Student: The target is glycine cleavage system H protein from unclassified Bdellovibrionales.

Target sequence: MAHEIKPNLKYTDDHEWALLEGDVLTFGITDFAQSSLGDIVFVEFPEIGSMLEKGNPCGVIESIKSVNDLFSPASGEVLEVNENVSDSPENINHNAFGSWLVKVKITNKSEFDQLMSANEYKIHCEKIS

Starting minibinder: DRLLREFLRVARKAGGRPELAREAQRVARFYEAYRASGLTNPQVERRLEELFRRVIAKYRAAQ

Folding the sequences together gives this model.
């Protein structure tokens, strides 16, 4: 039951991964999250141009077993959503870290800095297992 | 099931509205995957019904 955790990403309590490049944050769900959900069959993204707030729900990830909120890792404006994942949500199960979901122009870099490191996330996953 | 039949009718007729047709196809694939699973899951069924209604409502608003 060991799940991949990428060392150079940041993470949330709700199993999102985040990568910051300049002021654009890219995020998706972790390998732990996709394994817990089972076969993912539908995703719902925020509207492009809408404003997200860190920790608030901004979308939905659905499997045949459960309906789960997607939480934003940071505050900012939605720049892009991955339509390839909307069309083929099973790609998340195949490669969660390669299946980015949303790109956000962040308004507060400290929110990213406060996210969990890979080691902190590993400890988080161990507590809830 | 009246809601499912109406959703399927709308999905067939949405071809002139590319955005709606794409949404309807995503919902249809979700339904087919759920049906193929053989599971009974009320939470997922409620979500599918919500999505069926959303697509139907968008189609009717555009008519």
């Amino acid at each position: 039951m060991a799940h991949e955790i990428k060392p150079n990403l940041k993470y949330t309590d709700d199993h999102e991964w985040a990568l910051l490049e300049g002021d654009v944050l890219t995020f998706g769900i972790t390998d732990f999250a996709q394994s817990s959900l089972g076969d993912i069959v539908f995703v719902e993204f925020p509207e492009i141009g809408s404003m997200l707030e860190k920790g608030n729900p901004c979308g939905v990830i659905e499997s045949i077993k459960s309906v789960n909120d997607l939480f934003s890792p940071a505050s900012g404006e939605v720049l892009e959503v991955n339509e390839n994942v909307s069309d083929s949500p099973e790609n998340i199960n195949h490669n969660a870290f390669g299946s980015w979901l949303v790109k956000v122009k962040i308004t507060n870099k400290s929110e990213f800095d406060q996210l969990m490191s890979a080691n902190e996330y590993k400890i988080h996953c161990e507590k809830i297992s | 099931d009246r809601l499912l039949r109406e959703f399927l009718r709308v999905a067939r007729k949405a071809g002139g509205r590319p955005e709606l047709a794409r949404e309807a196809q995503r919902v249809a694939r979700f339904y087919e995957a759920y049906r193929a699973s053989g599971l009974t899951n009320p939470q997922v069924e409620r979500r599918l019904e919500e999505l069926f209604r959303r697509v139907i409502a968008k189609y009717r608003a555009a008519q």

Tutor: Every structure and outcome here reflects a computed picture of the interface, not a measurement.

Student: What about methionine in place of both Arg26 and Leu39 in the binder?

Tutor: Arg26 touches target Phe42 and Ser86 and forms salt bridges with Glu83 and Asp87; Leu39 rests against target Ile64. The variant is computed to be unfavorable, with no reliable placement on the target. Lost charge pairing may contribute, but either replacement could be responsible.

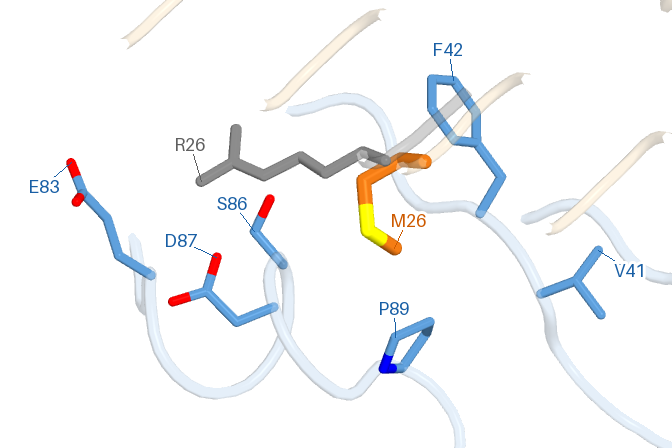
Methionine (orange) in place of Arg26 (gray), near target Phe42, Glu83 and Asp87 (blue). In every panel, a dashed line is a polar contact in that particular model; the discussion ignores those that don't recur across predictions.

Student: And histidine in place of Arg26, with arginine in place of Leu51?

Tutor: Both original residues touch target Phe42. This pair is computed to be unfavorable. Its docking is uncertain, so contacts cannot explain why.

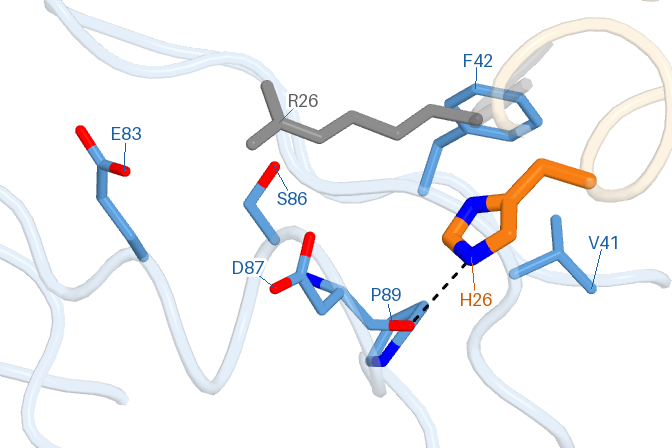
Histidine in place of Arg26, near target Phe42, Glu83 and Asp87.

Student: How does glutamine in place of Ser37 fare?

Tutor: Ser37, on the binder's second helix, meets target Ile64. Glutamine is computed to be unfavorable and leaves the complex poorly defined. Perhaps a long polar side chain fits badly there.

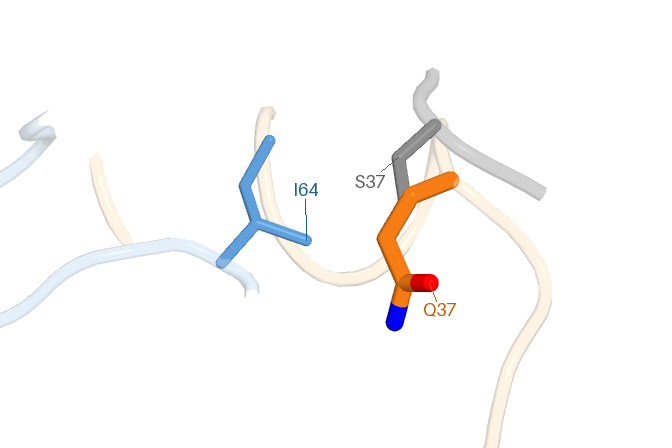
Glutamine in place of Ser37, beside target Ile64.

Student: What about tryptophan in place of Phe30?

Tutor: Phe30 reaches from that helix to target Val41, Phe42 and Glu62. The replacement is computed to be strongly unfavorable. No dependable arrangement emerges, possibly because the larger ring lacks room.

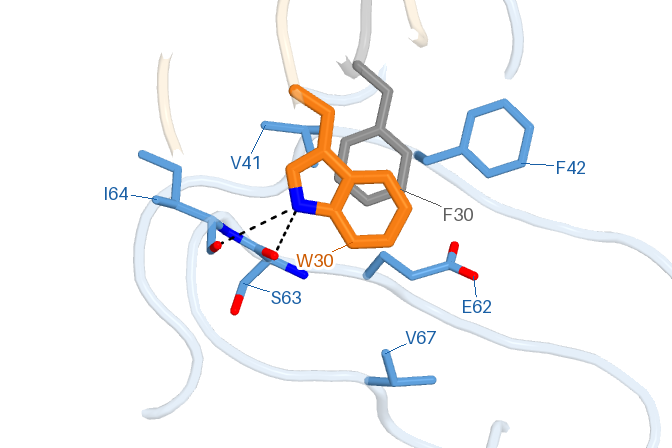
Tryptophan in place of Phe30, near target Val41, Phe42 and Glu62.

Student: And leucine in place of Val44?

Tutor: Val44, on the binder's third helix, only grazes target Ser63 through Ser66. Leucine is computed to be favorable, and this variant becomes the current lead. It settles against target Glu62, Ile64 and Val67, so its extra reach probably fills a gap.

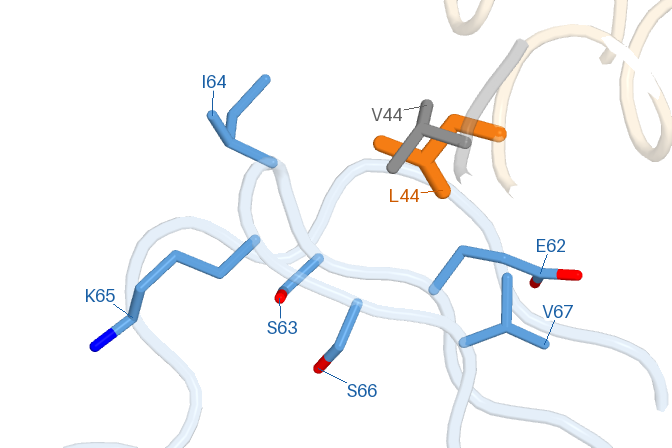
Leucine in place of Val44, near target Glu62, Ile64 and Val67.

Student: What about alanine in place of Arg22, with aspartate in place of Gln43?

Tutor: Arg22 pairs with target Asp87, and Gln43 lies against target Val67. Relative to the current lead, this is computed to be unfavorable. Alanine makes no lasting contact and aspartate hardly reaches Val67; either loss could matter.

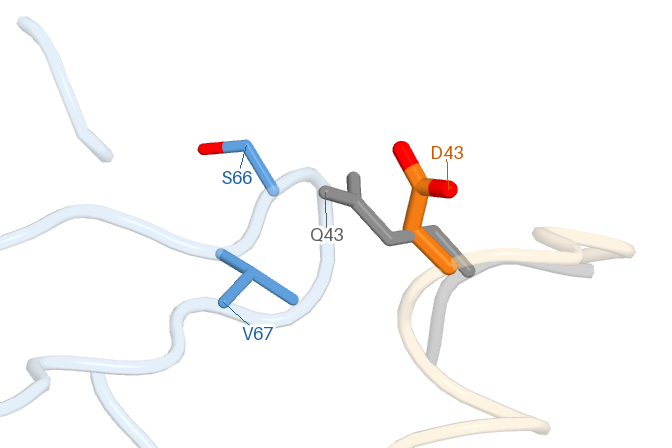
Aspartate in place of Gln43, near target Ser66 and Val67.

Student: And aspartate in place of Arg2?

Tutor: Arg2, on the binder's first helix, has no consistent target partner. The charge reversal is computed to be neutral and is not kept. Aspartate also finds no partner, which likely explains the indifference.

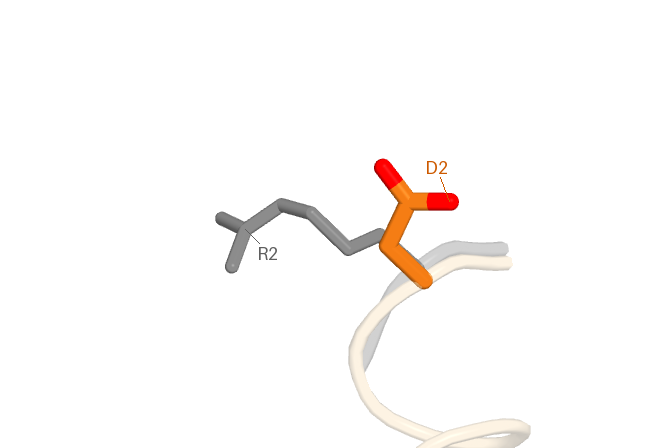
Aspartate in place of Arg2, with no target residue nearby.

Student: What does valine in place of Ser37 do?

Tutor: In the current lead, Ser37 just brushes target Ile64. Valine is computed to be unfavorable. It touches Ile64 more fully, so the contacts do not explain the result.

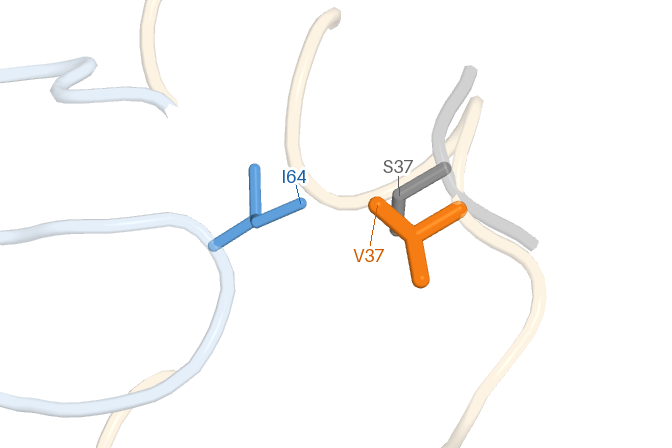
Valine in place of Ser37, beside target Ile64.

Student: And lysine in place of Arg54?

Tutor: Arg54, on the third helix, forms a salt bridge with target Glu44. Lysine is computed to be about neutral, and arginine stays. The bridge disappears, suggesting it contributes little.

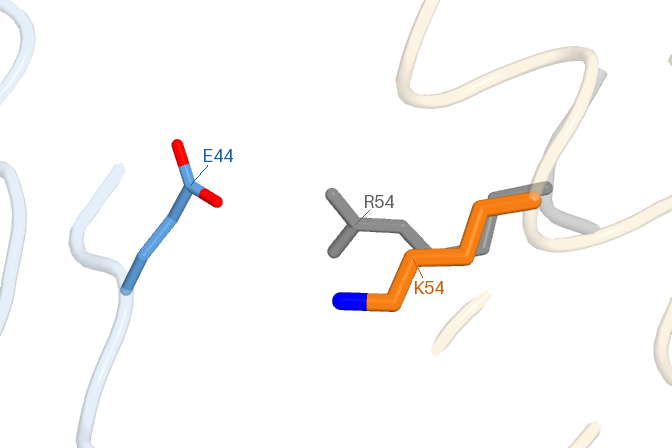
Lysine in place of Arg54, near target Glu44.

Student: What about lysine in place of Leu51?

Tutor: Leu51, on the same helix, leans on target Phe42. This replacement is computed to be favorable and joins Leu44 in the current lead. Lysine retains that contact and adds salt bridges to target Glu44 and Glu62. Its hydrocarbon stem probably covers the ring while its charged tip serves the acids.

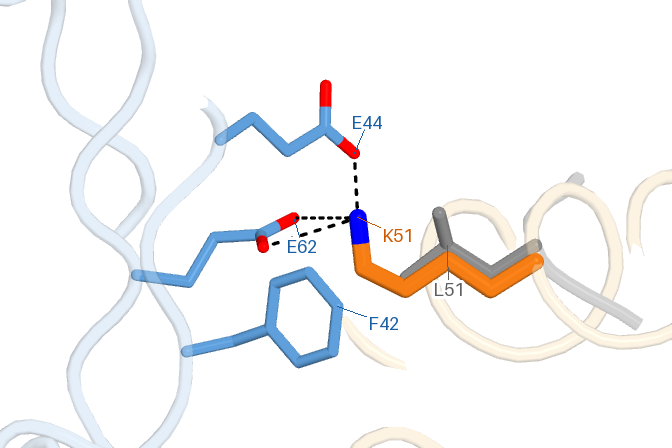
Lysine in place of Leu51, near target Phe42, Glu44 and Glu62.

Student: How about leucine in place of Val27, with phenylalanine in place of Leu44?

Tutor: Val27, on the second helix, touches target Phe42, while Leu44 now rests on target Ile64. Together, the replacements are computed to be strongly unfavorable. The binder has no convincing placement; crowding at either position is plausible.

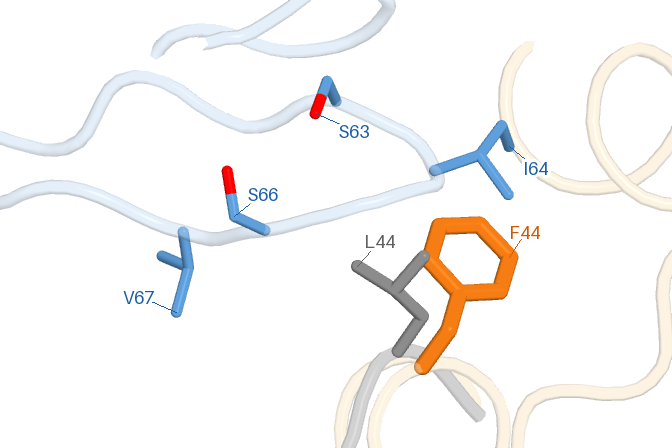
Phenylalanine in place of Leu44, near target Ile64 and Val67.

Student: And tyrosine in place of Leu44 alone?

Tutor: Exchanging that leucine against target Ile64 is computed to be strongly unfavorable. Tyrosine reaches target Val41 and Ile64, but binder Arg26, Gln43 and Arg47 lose their respective contacts with target Phe42, Val67 and Glu44. The bulky ring may shift the whole interface.

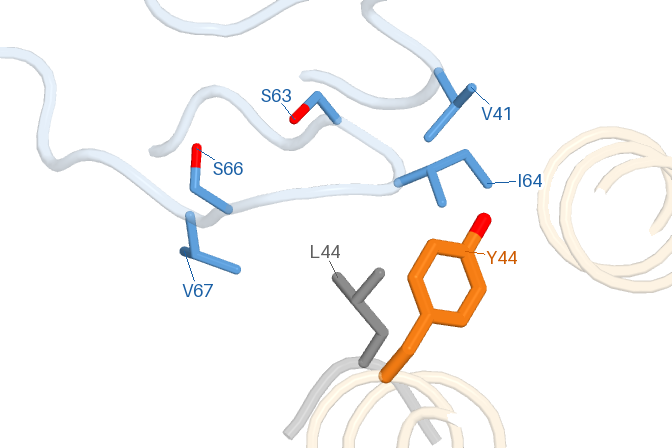
Tyrosine in place of Leu44, near target Val41, Ile64 and Val67.

Student: What about methionine in place of Val27, with leucine in place of Lys51?

Tutor: Both existing residues touch target Phe42, and Lys51 bridges to target Glu44 and Glu62. The variant is computed to be strongly unfavorable. Both newcomers still meet Phe42, but those bridges vanish, and binder Arg26 and Arg47 slip off target Phe42 and Val67, respectively. Undoing the lysine probably contributes; methionine's share is unclear.

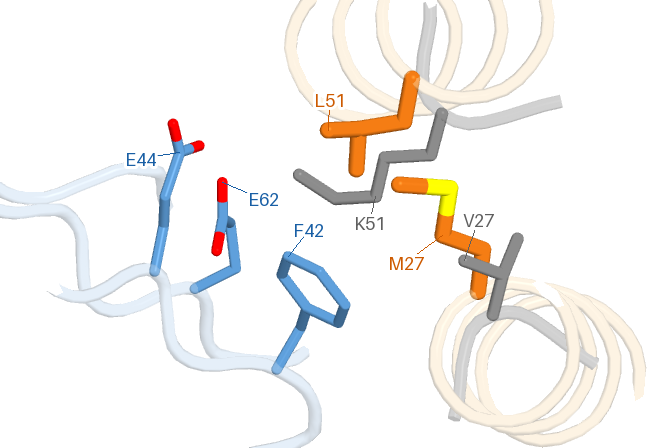
Leucine in place of Lys51 and methionine in place of Val27, near target Phe42, Glu44 and Glu62.

Student: And alanine in place of Val27?

Tutor: Trimming this neighbor of target Phe42 is computed to be strongly unfavorable. Alanine scarcely reaches the ring, suggesting that valine's two methyl groups supply important nonpolar packing.

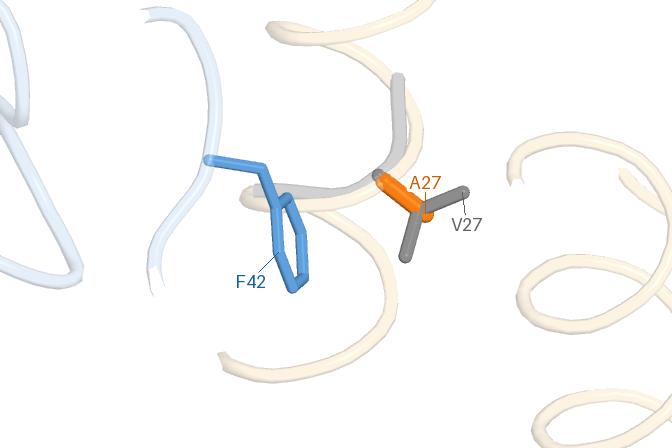
Alanine in place of Val27, beside target Phe42.

Student: What happens with glutamate in place of Arg47?

Tutor: From the third helix, Arg47 pairs with target Glu44 and Glu62 and lies along Glu62 and Val67. Glutamate is computed to be strongly unfavorable. Both bridges go, its negative charge sits against Glu62, and binder Arg26 loses target Phe42. Repulsion likely replaces attraction.

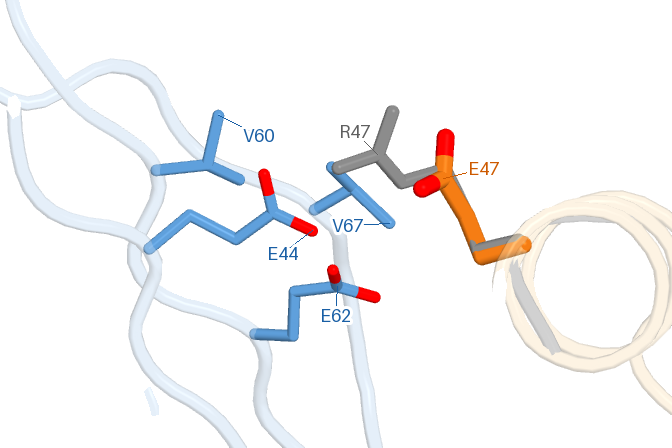
Glutamate in place of Arg47, near target Glu44, Glu62 and Val67.

Student: And leucine in place of Phe30?

Tutor: The phenylalanine spans target Val41, Phe42 and Glu62. Leucine is computed to be strongly unfavorable. It keeps Val41 and Phe42 but misses Glu62, while binder Ala33 and Ser37 lose target Val41 and Ile64, respectively. A new hydrogen bond from binder Asn41 to the Ile64 backbone apparently cannot compensate. Given the tryptophan result, this site seems to need phenylalanine's size and shape.

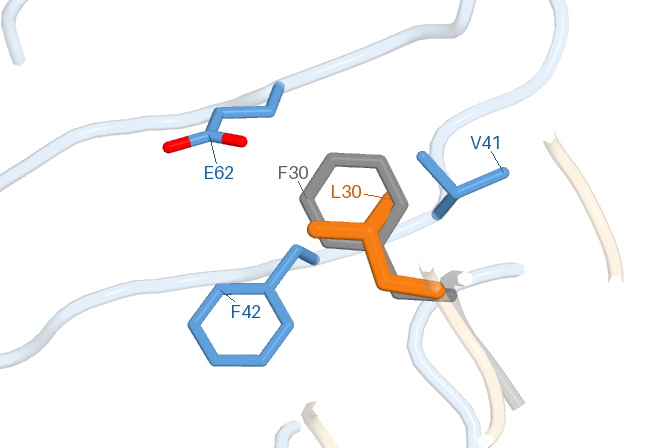
Leucine in place of Phe30, near target Val41, Phe42 and Glu62.

Student: What about leucine in place of Ala28, with lysine in place of Arg29?

Tutor: Both sit on the second helix. Ala28 has no stable target contact; Arg29 hydrogen-bonds to the backbone of target Asp87 and pairs with Glu90. The combination is computed to be favorable and becomes the current lead. Lysine preserves both interactions, leucine finds no partner, and binder Arg26 gains a hydrogen bond to the backbone of target Glu83. The helix may sit subtly differently, though neither replacement can be credited alone.

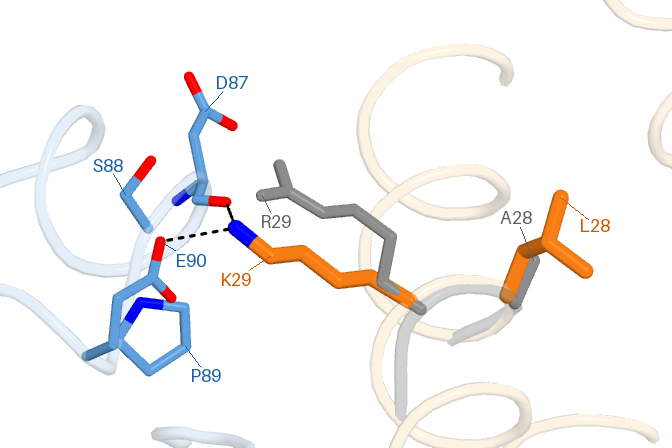
Lysine in place of Arg29 and leucine in place of Ala28, with target Asp87 and Glu90.

Student: And histidine in place of Lys51?

Tutor: Lys51 still touches target Phe42 and bridges to Glu44 and Glu62. Histidine is computed to be unfavorable. It keeps Phe42 but trades the bridges for a hydrogen bond to Glu62. Being shorter and mostly uncharged, it probably suits these acids less well.

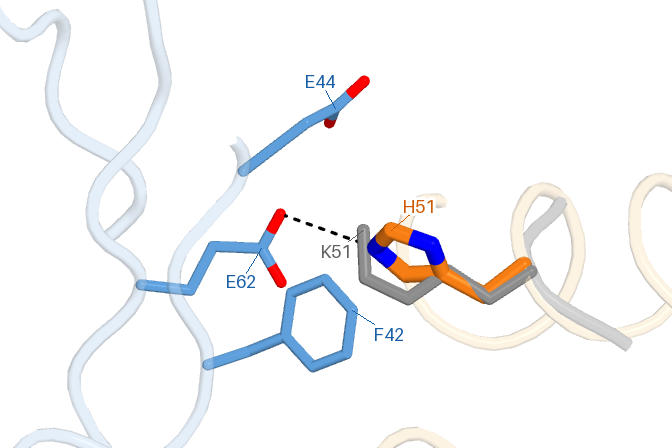
Histidine in place of Lys51, near target Phe42, Glu44 and Glu62.

Student: Which design comes out best overall?

Tutor: The one carrying Leu28, Lys29, Leu44 and Lys51. It is computed to be far more favorable than the start, with a confidently predicted interface.

Final sequence: DRLLREFLRVARKAGGRPELAREAQRVLKFYEAYRASGLTNPQLERRLEEKFRRVIAKYRAAQ

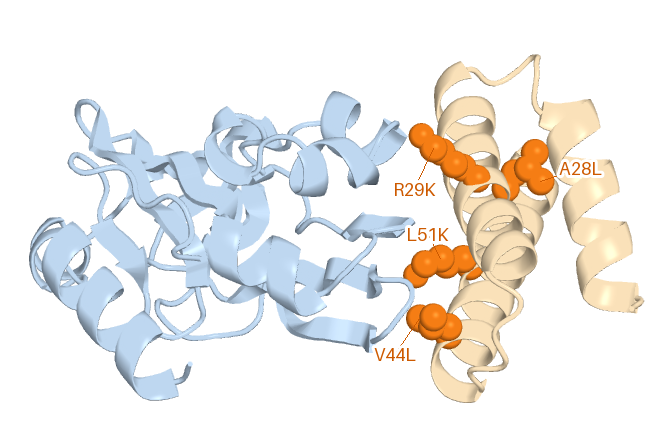
The final complex, with the target pale blue, the binder pale orange and the changed side chains as orange spheres.

Student: So what does this target want from a binder?

Tutor: The predictions favor closely fitted nonpolar side chains on the binder's second and third helices: Val27 and Phe30 against target Phe42, with Phe30 also covering Val41, and Leu44 against target Ile64. Binder Tyr34, Leu39 and a small Ser37 also surround Ile64.

Around this core, they favor long, positively charged side chains. Binder Arg47 and Lys51 meet target Glu44 and Glu62, while binder Arg22, Arg26 and Lys29 face the patch of target Glu83, Asp87 and Glu90, although those three are never varied alone.

In the binder, the predictions argue against shrinking Val27, resizing Phe30, enlarging Ser37, putting an aromatic ring at position 44, placing an acid at 47 or giving up the positive charge at 51.